Designing a nanobody against a helical patch of ABRACL

The chemical problem at this site is that a few greasy side chains lie among many charged and polar ones. A binder has to cover exposed leucines while accommodating the neighbouring acids, bases and amides, which lose their water when buried. The target is the chordate Costars family protein ABRACL, and the binder is a nanobody of 113 residues. Nothing here is measured: the structures are predictions, and every binding outcome is inferred from them.

Target sequence: MVLVSHPSRSSNVLRSAAPATERKRSASEKMNVEHEITLLVDEIRRLGSKNADGKTSVKFGVLFNDDKCANLFEALVGTLKAAKRKKIITFNGELLLQGVHDNVDVILLQE

Starting nanobody: DVQLQASGGGSVQAGGSLRLSCVASQNISSLDFIGWYRQVPGSQRERVALIVGDRIIYAGSVEGRFTISRDNAKNSIYLQMNNLKPEDSAVYYCRAYSGSSYWGQGTQVTVSS

Computed backbone of the complex, before any changes:
Amino acid sequence: MVLVSHPSRSSNVLRSAAPATERKRSASEKMNVEHEITLLVDEIRRLGSKNADGKTSVKFGVLFNDDKCANLFEALVGTLKAAKRKKIITFNGELLLQGVHDNVDVILLQE
Amino acid sequence: DVQLQASGGGSVQAGGSLRLSCVASQNISSLDFIGWYRQVPGSQRERVALIVGDRIIYAGSVEGRFTISRDNAKNSIYLQMNNLKPEDSAVYYCRAYSGSSYWGQGTQVTVSS
Repeated sequence: MVLVSHPSRSSNVLRSAAPATERKRSASEKMNVEHEITLLVDEIRRLGSKNADGKTSVKFGVLFNDDKCANLFEALVGTLKAAKRKKIITFNGELLLQGVHDNVDVILLQE
Repeated sequence: DVQLQASGGGSVQAGGSLRLSCVASQNISSLDFIGWYRQVPGSQRERVALIVGDRIIYAGSVEGRFTISRDNAKNSIYLQMNNLKPEDSAVYYCRAYSGSSYWGQGTQVTVSS
């Protein structure tokens, strides 16, 4: 019996939808966001480097264009905003648009 | 390429248990991540449980009821599903990611009231 692989690439070009109005999330989706923040911190450490302040920093464009991140996160910008609200990371501004904000620094606030 | 074969689906009554298995064609410890997704007809495929490096994550709707595990010697992962509910009915897929995404063929889980 021959195993058939699923299409290998996600077509999720809308995986970041800021500043679009978001629907309310269910309680299970809120818990899932907390798990995604944990994954996000690992990816920031993997892709980032220490800045002048000694904190791990990575460009938004590096996160957004990374193939692992594209396949791991369902809504990367939403996860980034949630992590910022919880003061786990920071970045300047409210918008993170591909091609426009690629050079925005995403900085890990906790070691 | 990673080939994946999922098994262990079936029909159970609410409150019952099932154990899904997924066998990979290569060493699963070298993958970026591996785990389980599910899809109800008419809906998008949703993440159920993943192993990502040293972390295990669950969808909130299954946390406390489902347990993902791995056996590196058998190149396998498992999903133990306890206290099943009708809303857990779906086709379950295993997925591995390592430079590309690889999917197993689905295994149907049906939970009746």

Numbering is sequential along each chain and follows no antibody scheme. At the start, the binder's CDR1 places D32 against target K68, and F33 against target N71 and L72. In CDR2, V52 covers target L39 and L72, I57 lies on H35 and L39, and R55 forms a salt bridge with D42. In CDR3, R95 hydrogen bonds to target N71, while Y97 rests on D67, K68 and N71. Framework R47 reaches target N32, E36 and the L72 backbone. All mutations are in the binder, and each variant is built on, and compared with, the best design so far.

The first variant combines I to E at position 57 with Y to Q at position 97, and predicted binding is much weaker. No reliable complex emerges. Glutamate would bring a charge beside target L39 and near the acidic E36, while glutamine removes the ring lying across D67, K68 and N71. Either could be responsible.

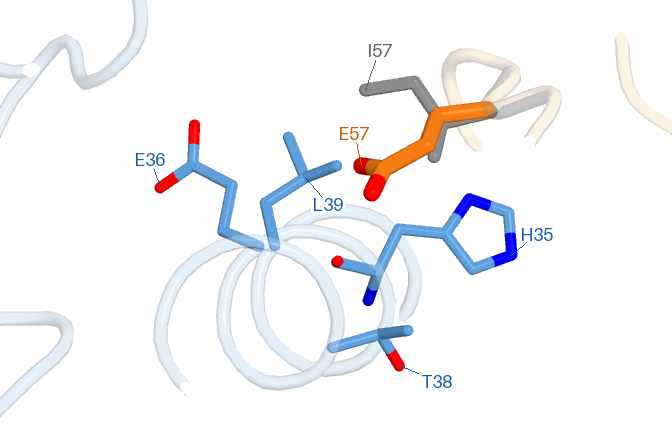
I to E at position 57, overlaid on the earlier design's pose near target H35, E36, T38 and L39, with the old side chain gray, the new one orange and target residues blue. In every panel, a dashed line is a polar contact in that particular model; the text counts only contacts that most of the models share.

With L to I at position 50, in CDR2, the modelled interaction gets weaker. Both isomers only graze target L72, but the binder shifts and its E63 meets target M31. Branching closer to the backbone may alter how the binder sits, though the contacts do not explain the loss.

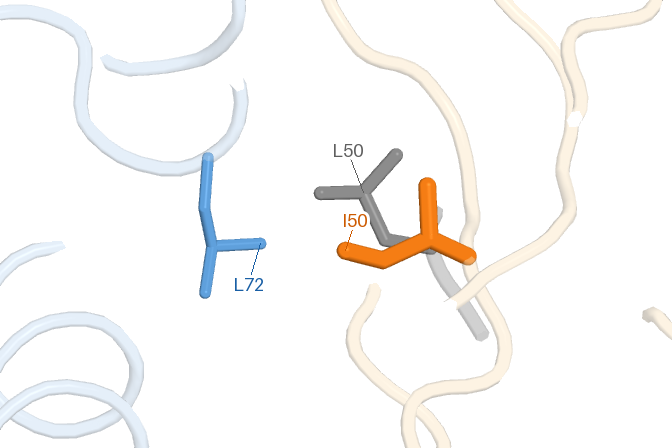
L to I at position 50, with target L72.

R to H at position 95 is predicted to be damaging. Arginine hydrogen bonds to target N71, including its backbone, whereas the shorter histidine hardly reaches it. The binder moves, and although its S101 picks up a bond to N71, its D32 leaves target K68. Lost reach is a plausible cause.

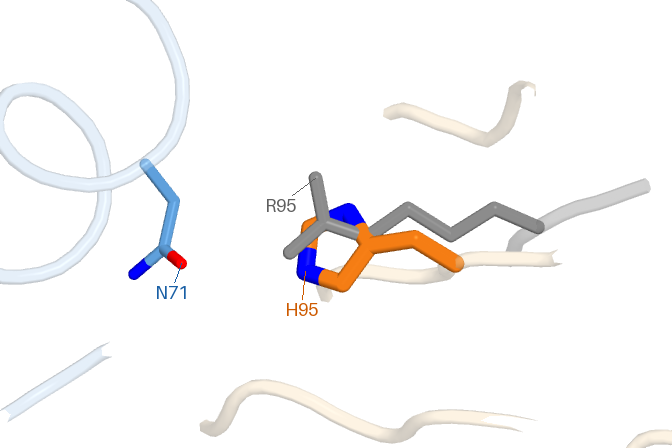
R to H at position 95, with target N71.

Pairing R to Y at position 55 with Y to I at position 58 gives much lower predicted affinity. The complex cannot be placed with confidence. Tyrosine cannot replace arginine's salt bridge to target D42, which is a likely cost, but the binder also loses the Y58 ring that brushes target N32 and H35.

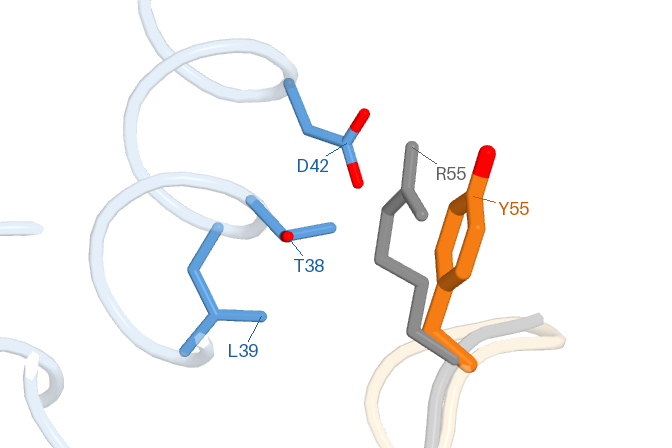
R to Y at position 55, overlaid on the earlier design's pose near target T38, L39 and D42.

A variant with R to E at position 55 and I to M at position 57 is expected to be a far weaker binder. Its binding mode is uncertain. The charge reversal would point an acid at target D42, suggesting repulsion in place of a salt bridge. Methionine's effect beside target H35 and L39 cannot be separated from that.

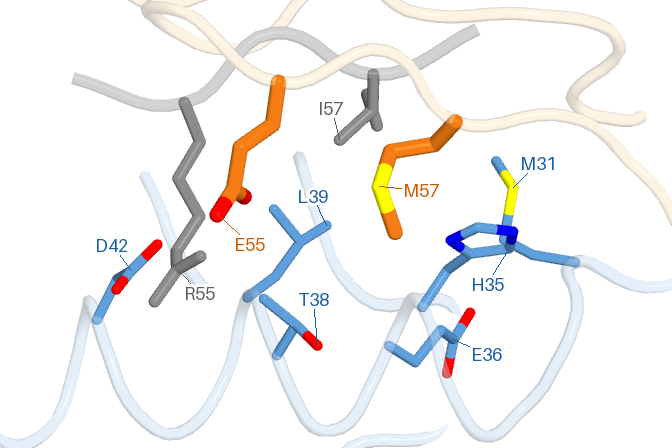
R to E at position 55 and I to M at position 57, with target M31, H35, E36, T38, L39 and D42.

For Y to S at position 97, predicted binding is weaker. Serine makes no lasting contact where tyrosine spanned target D67, K68 and N71. As the binder resettles, its I57 loses target L39 and its R95 loses a bond to N71, so the ring probably helps steady the wider interface.

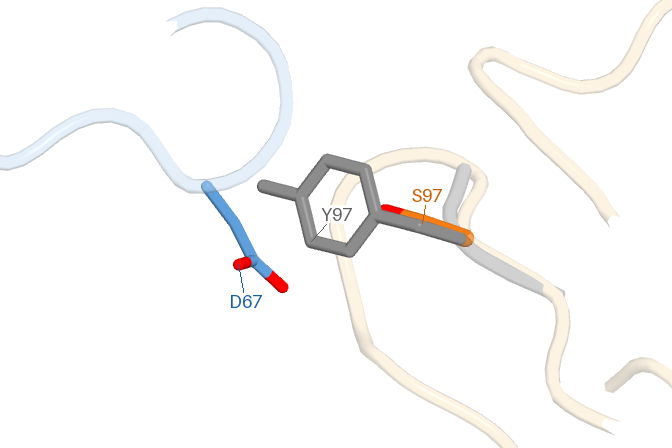
Y to S at position 97 near target D67, with the old binder overlaid on the new pose.

The next variant carries L to I at position 50, I to S at position 57 and S to G at position 100, and the modelled interaction gets stronger. Binder S57 keeps contact with target H35, gives up L39 and hydrogen bonds to E36. In the adjusted pose, binder Y58 settles against H35 and I50 grazes both L39 and L72. Position 100, in CDR3, has no steady contact before or after. A smaller residue at 57 may let CDR2 sit closer, although this variant alone cannot assign credit. All three mutations are carried forward.

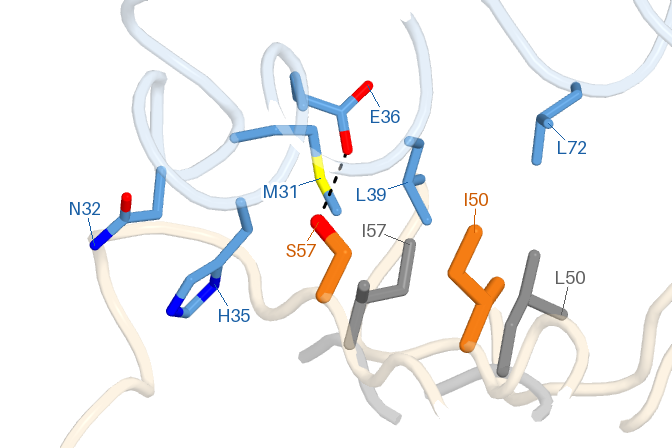
I to S at position 57 and L to I at position 50, with target M31, N32, H35, E36, L39 and L72.

Together, D to Y at position 32 and I to S at position 56 are predicted to be very damaging. No dependable pose is found. A bulky, neutral ring replaces the acid beside target K68, and a small polar residue replaces an isoleucine that only skims H35. Lost charge pairing or a less stable CDR2 could each contribute.

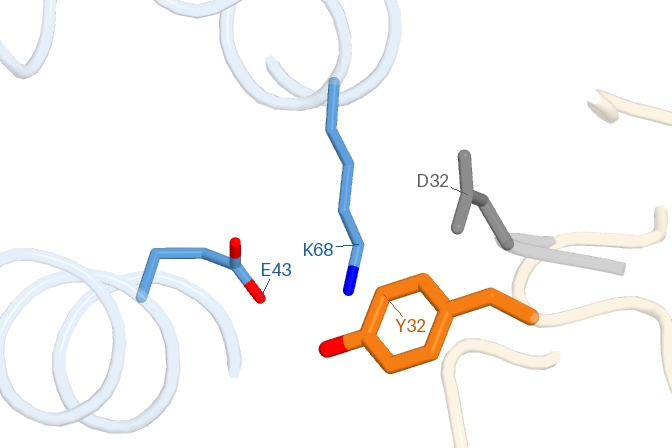
D to Y at position 32, overlaid on the earlier design's pose near target E43 and K68.

Restoring the original residue, S to I at position 57, makes predicted affinity much lower. Isoleucine regains target L39 but cannot bond to E36. The binder is displaced, its V52 leaves target L72, and its Y58 loses both side-chain contact and a backbone hydrogen bond with H35. This isolates position 57: with I50 and G100 present, serine is strongly favored, probably because extra bulk keeps its neighbours off the target.

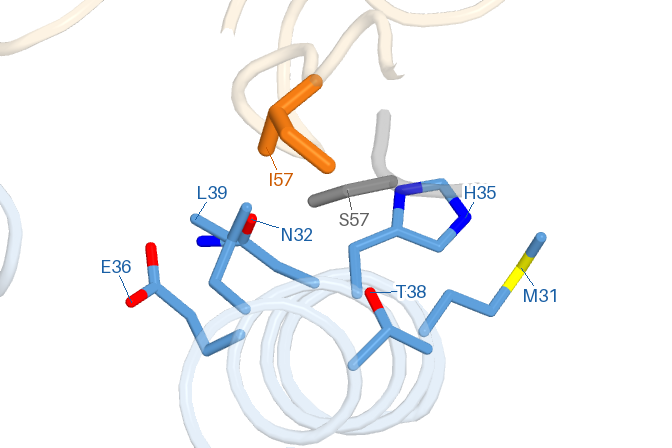
S to I at position 57, with target M31, N32, H35, E36, T38 and L39.

Combining F to M at position 33, I to N at position 56 and Y to Q at position 97 yields far weaker predicted binding. The model offers no trustworthy arrangement. Both rings around target N71 are gone, including the one that also covers L72, and flexible chains may replace them poorly. The polar residue at 56 could add to the loss.

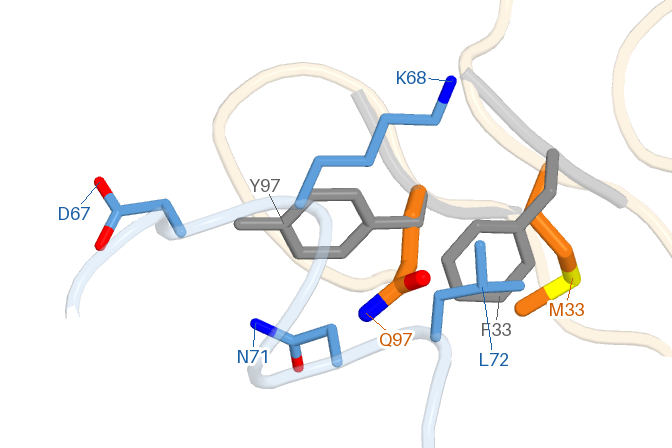
Y to Q at position 97 and F to M at position 33, overlaid on the earlier design's pose near target D67, K68, N71 and L72.

After I to T at position 50, the modelled interaction gets much weaker. There is no well-defined complex to inspect. Isoleucine touches target L39 and L72 only lightly, so direct contacts say little about a loss this large. A smaller residue with a hydroxyl may suit those leucines poorly, or give less support to the binder's own surface.

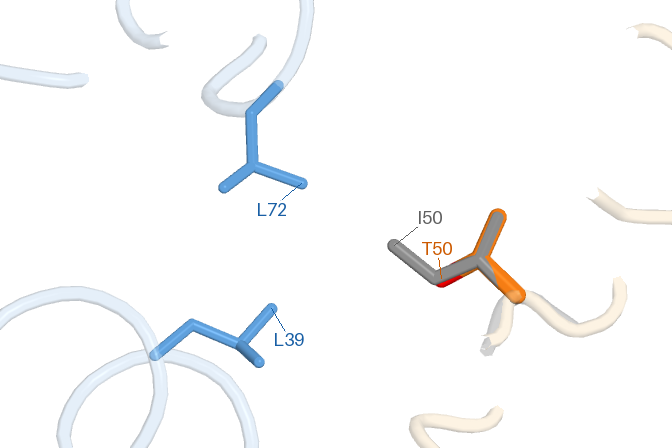
I to T at position 50, overlaid on the earlier design's pose near target L39 and L72.

Three conservative mutations, D to E at position 32, I to L at position 50 and S to T at position 57, give lower predicted affinity. Binder E32 hardly touches target K68, L50 no longer reaches L39, and T57 hydrogen bonds to H35 instead of E36. Binder Y58 again loses its hold on H35 as the pose changes. That fits crowding by a branched residue at 57, but the other mutations may share the blame.

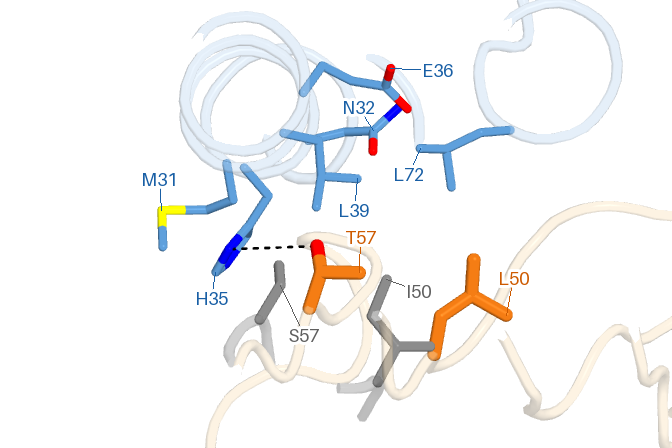
S to T at position 57 and I to L at position 50, with target M31, N32, H35, E36, L39 and L72.

F to A at position 33 with Y to M at position 58 is expected to make a much weaker binder. Its placement is unresolved. Alanine cannot cover target N71 and L72 as phenylalanine does. Methionine could in principle keep Y58's backbone bonds to target N32 and H35, but lacks the ring that lies against H35. The two costs cannot be told apart.

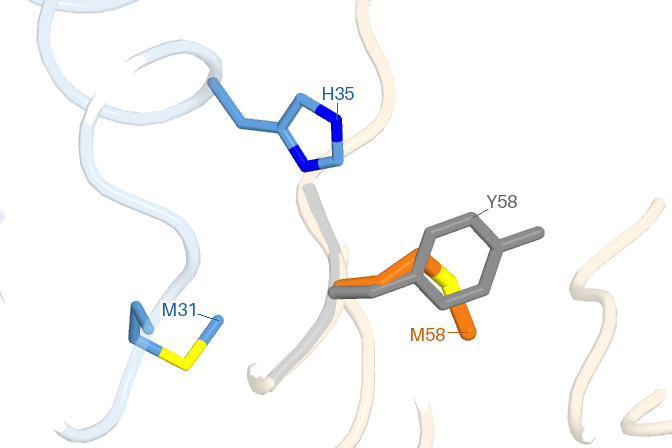
Y to M at position 58, overlaid on the earlier design's pose near target M31 and H35.

I to M at position 56 is predicted to be advantageous. Either residue only skims target H35. Elsewhere, binder Y97 gains a hydrogen bond to target D67, R95 loses one to N71, and D32 comes close to the like-charged D67. These contacts offer no clear explanation, and the effect may be indirect. M56 joins the best design so far.

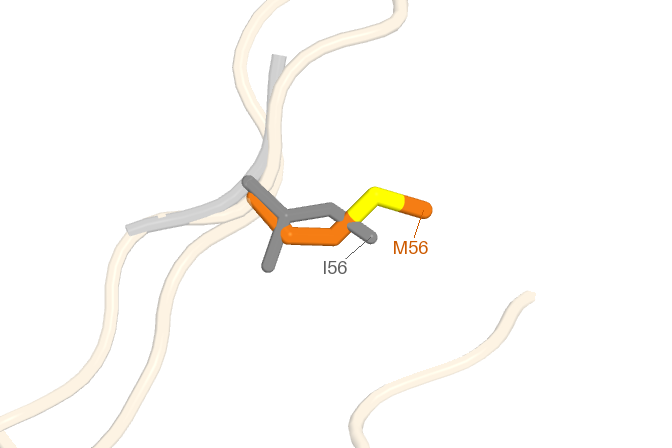
I to M at position 56, with the old binder overlaid on the new pose and no target residue close enough to draw.

With S to A at position 57 and A to R at position 59, predicted affinity is higher. Alanine keeps contact with target H35 without the bond to E36, so that bond appears dispensable here. Where A59 only brushed target K30, M31 and N32, R59 lies against E29 and hydrogen bonds to its backbone in a shifted pose. The long, basic side chain seems to suit this acidic edge. Neither mutation is tested alone, and both are kept.

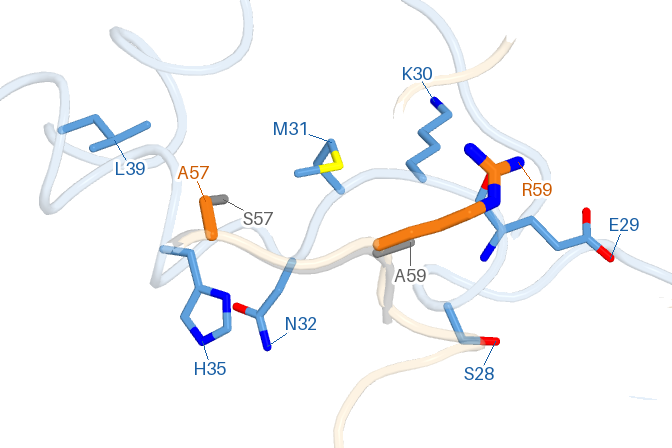
S to A at position 57 and A to R at position 59, with target S28, E29, K30, M31, N32, H35 and L39.

V to Q at position 52 leaves predicted binding much weaker. Valine bridges target L39 and L72, whereas glutamine keeps only L39 and hydrogen bonds to E43 and K68. The binder moves, its F33 meets K68 and its R95 bonds to N71, but Y97 loses its bonds to D67 and N71. The new polar contacts apparently cannot repay the disturbed fit over the leucines.

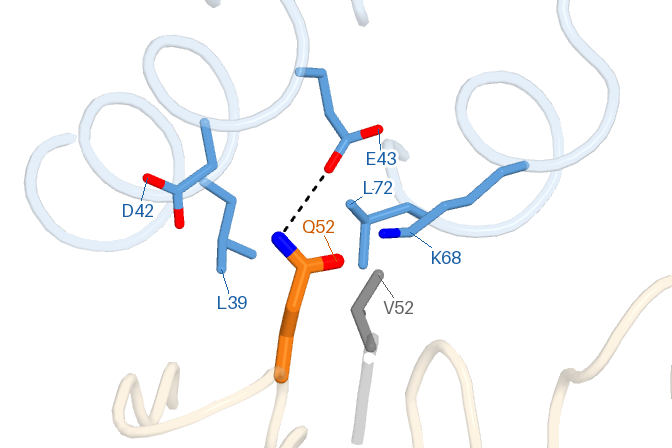
V to Q at position 52, with target L39, D42, E43, K68 and L72.

On its own, D to E at position 32 is predicted to be tolerated, with essentially no change. Glutamate stays against target K68 and avoids the close approach to D67. Binder R95 regains a bond to N71, while Y97 trades its contacts with D67 for a bond to that residue's backbone. These exchanges seem to cancel, and the design keeps D32.

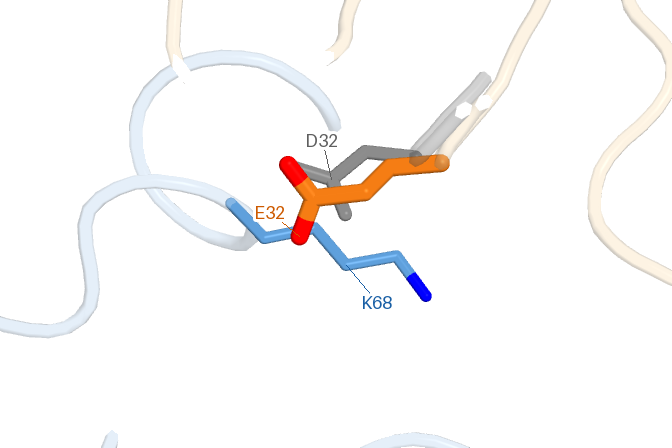
D to E at position 32, with target K68.

For Y to G at position 97, the modelled interaction gets far weaker. No convincing complex remains. Glycine removes the side chain that touches and hydrogen bonds to target D67 and N71, and may also loosen CDR3. This agrees with the earlier loss on changing to serine.

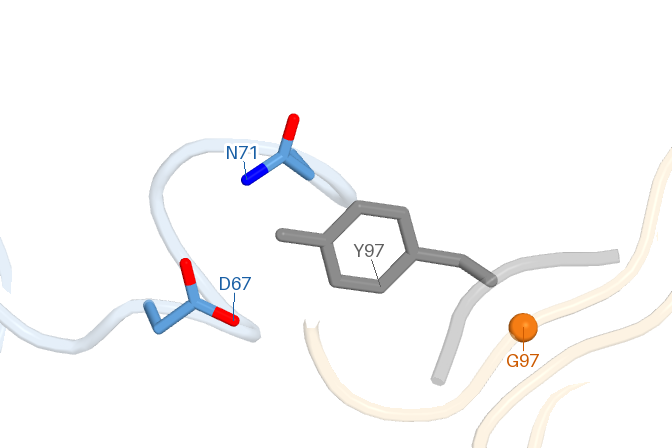
Y to G at position 97, overlaid on the earlier design's pose near target D67 and N71.

The best design overall carries I50, M56, A57, R59 and G100. Its interface is modelled with confidence, and its predicted binding is far stronger than that of the starting nanobody.

Final nanobody: DVQLQASGGGSVQAGGSLRLSCVASQNISSLDFIGWYRQVPGSQRERVAIIVGDRMAYRGSVEGRFTISRDNAKNSIYLQMNNLKPEDSAVYYCRAYSGGSYWGQGTQVTVSS

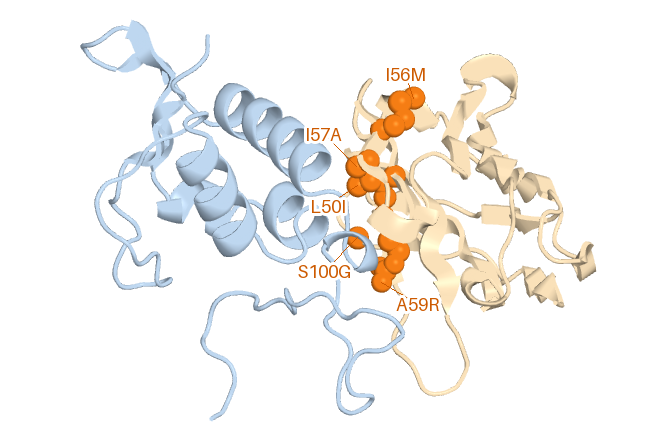
The final complex, with the target pale blue, the binder pale orange and the side chains that differ from the start as orange spheres.

The predictions favor a nonpolar centre over target L39 and L72, with compact V52 on the binder and I50 beside it. F33 also covers L72, though it is only changed alongside other residues. Next to target H35, they favor a small residue at binder position 57, serine or alanine. This appears to let binder Y58 lie against H35, and in the final model the backbones of binder Y58, G60 and S61 bond to those of target N32, K30 and S28. Methionine is preferred to isoleucine at 56, for unclear reasons.

Around that centre, the favored binder has an aromatic Y97 at target D67 and N71, R55 paired with D42, R59 at E29, and either acid at 32 beside K68. The evidence for R55 and R59 comes only from combined mutations. Arginine is preferred to histidine at 95, while framework R47 and E63 make contacts that go untested. The predictions argue against polar residues at 50 or 52, bulk at 57, a small residue at 97 and, less certainly, an acid facing target D42.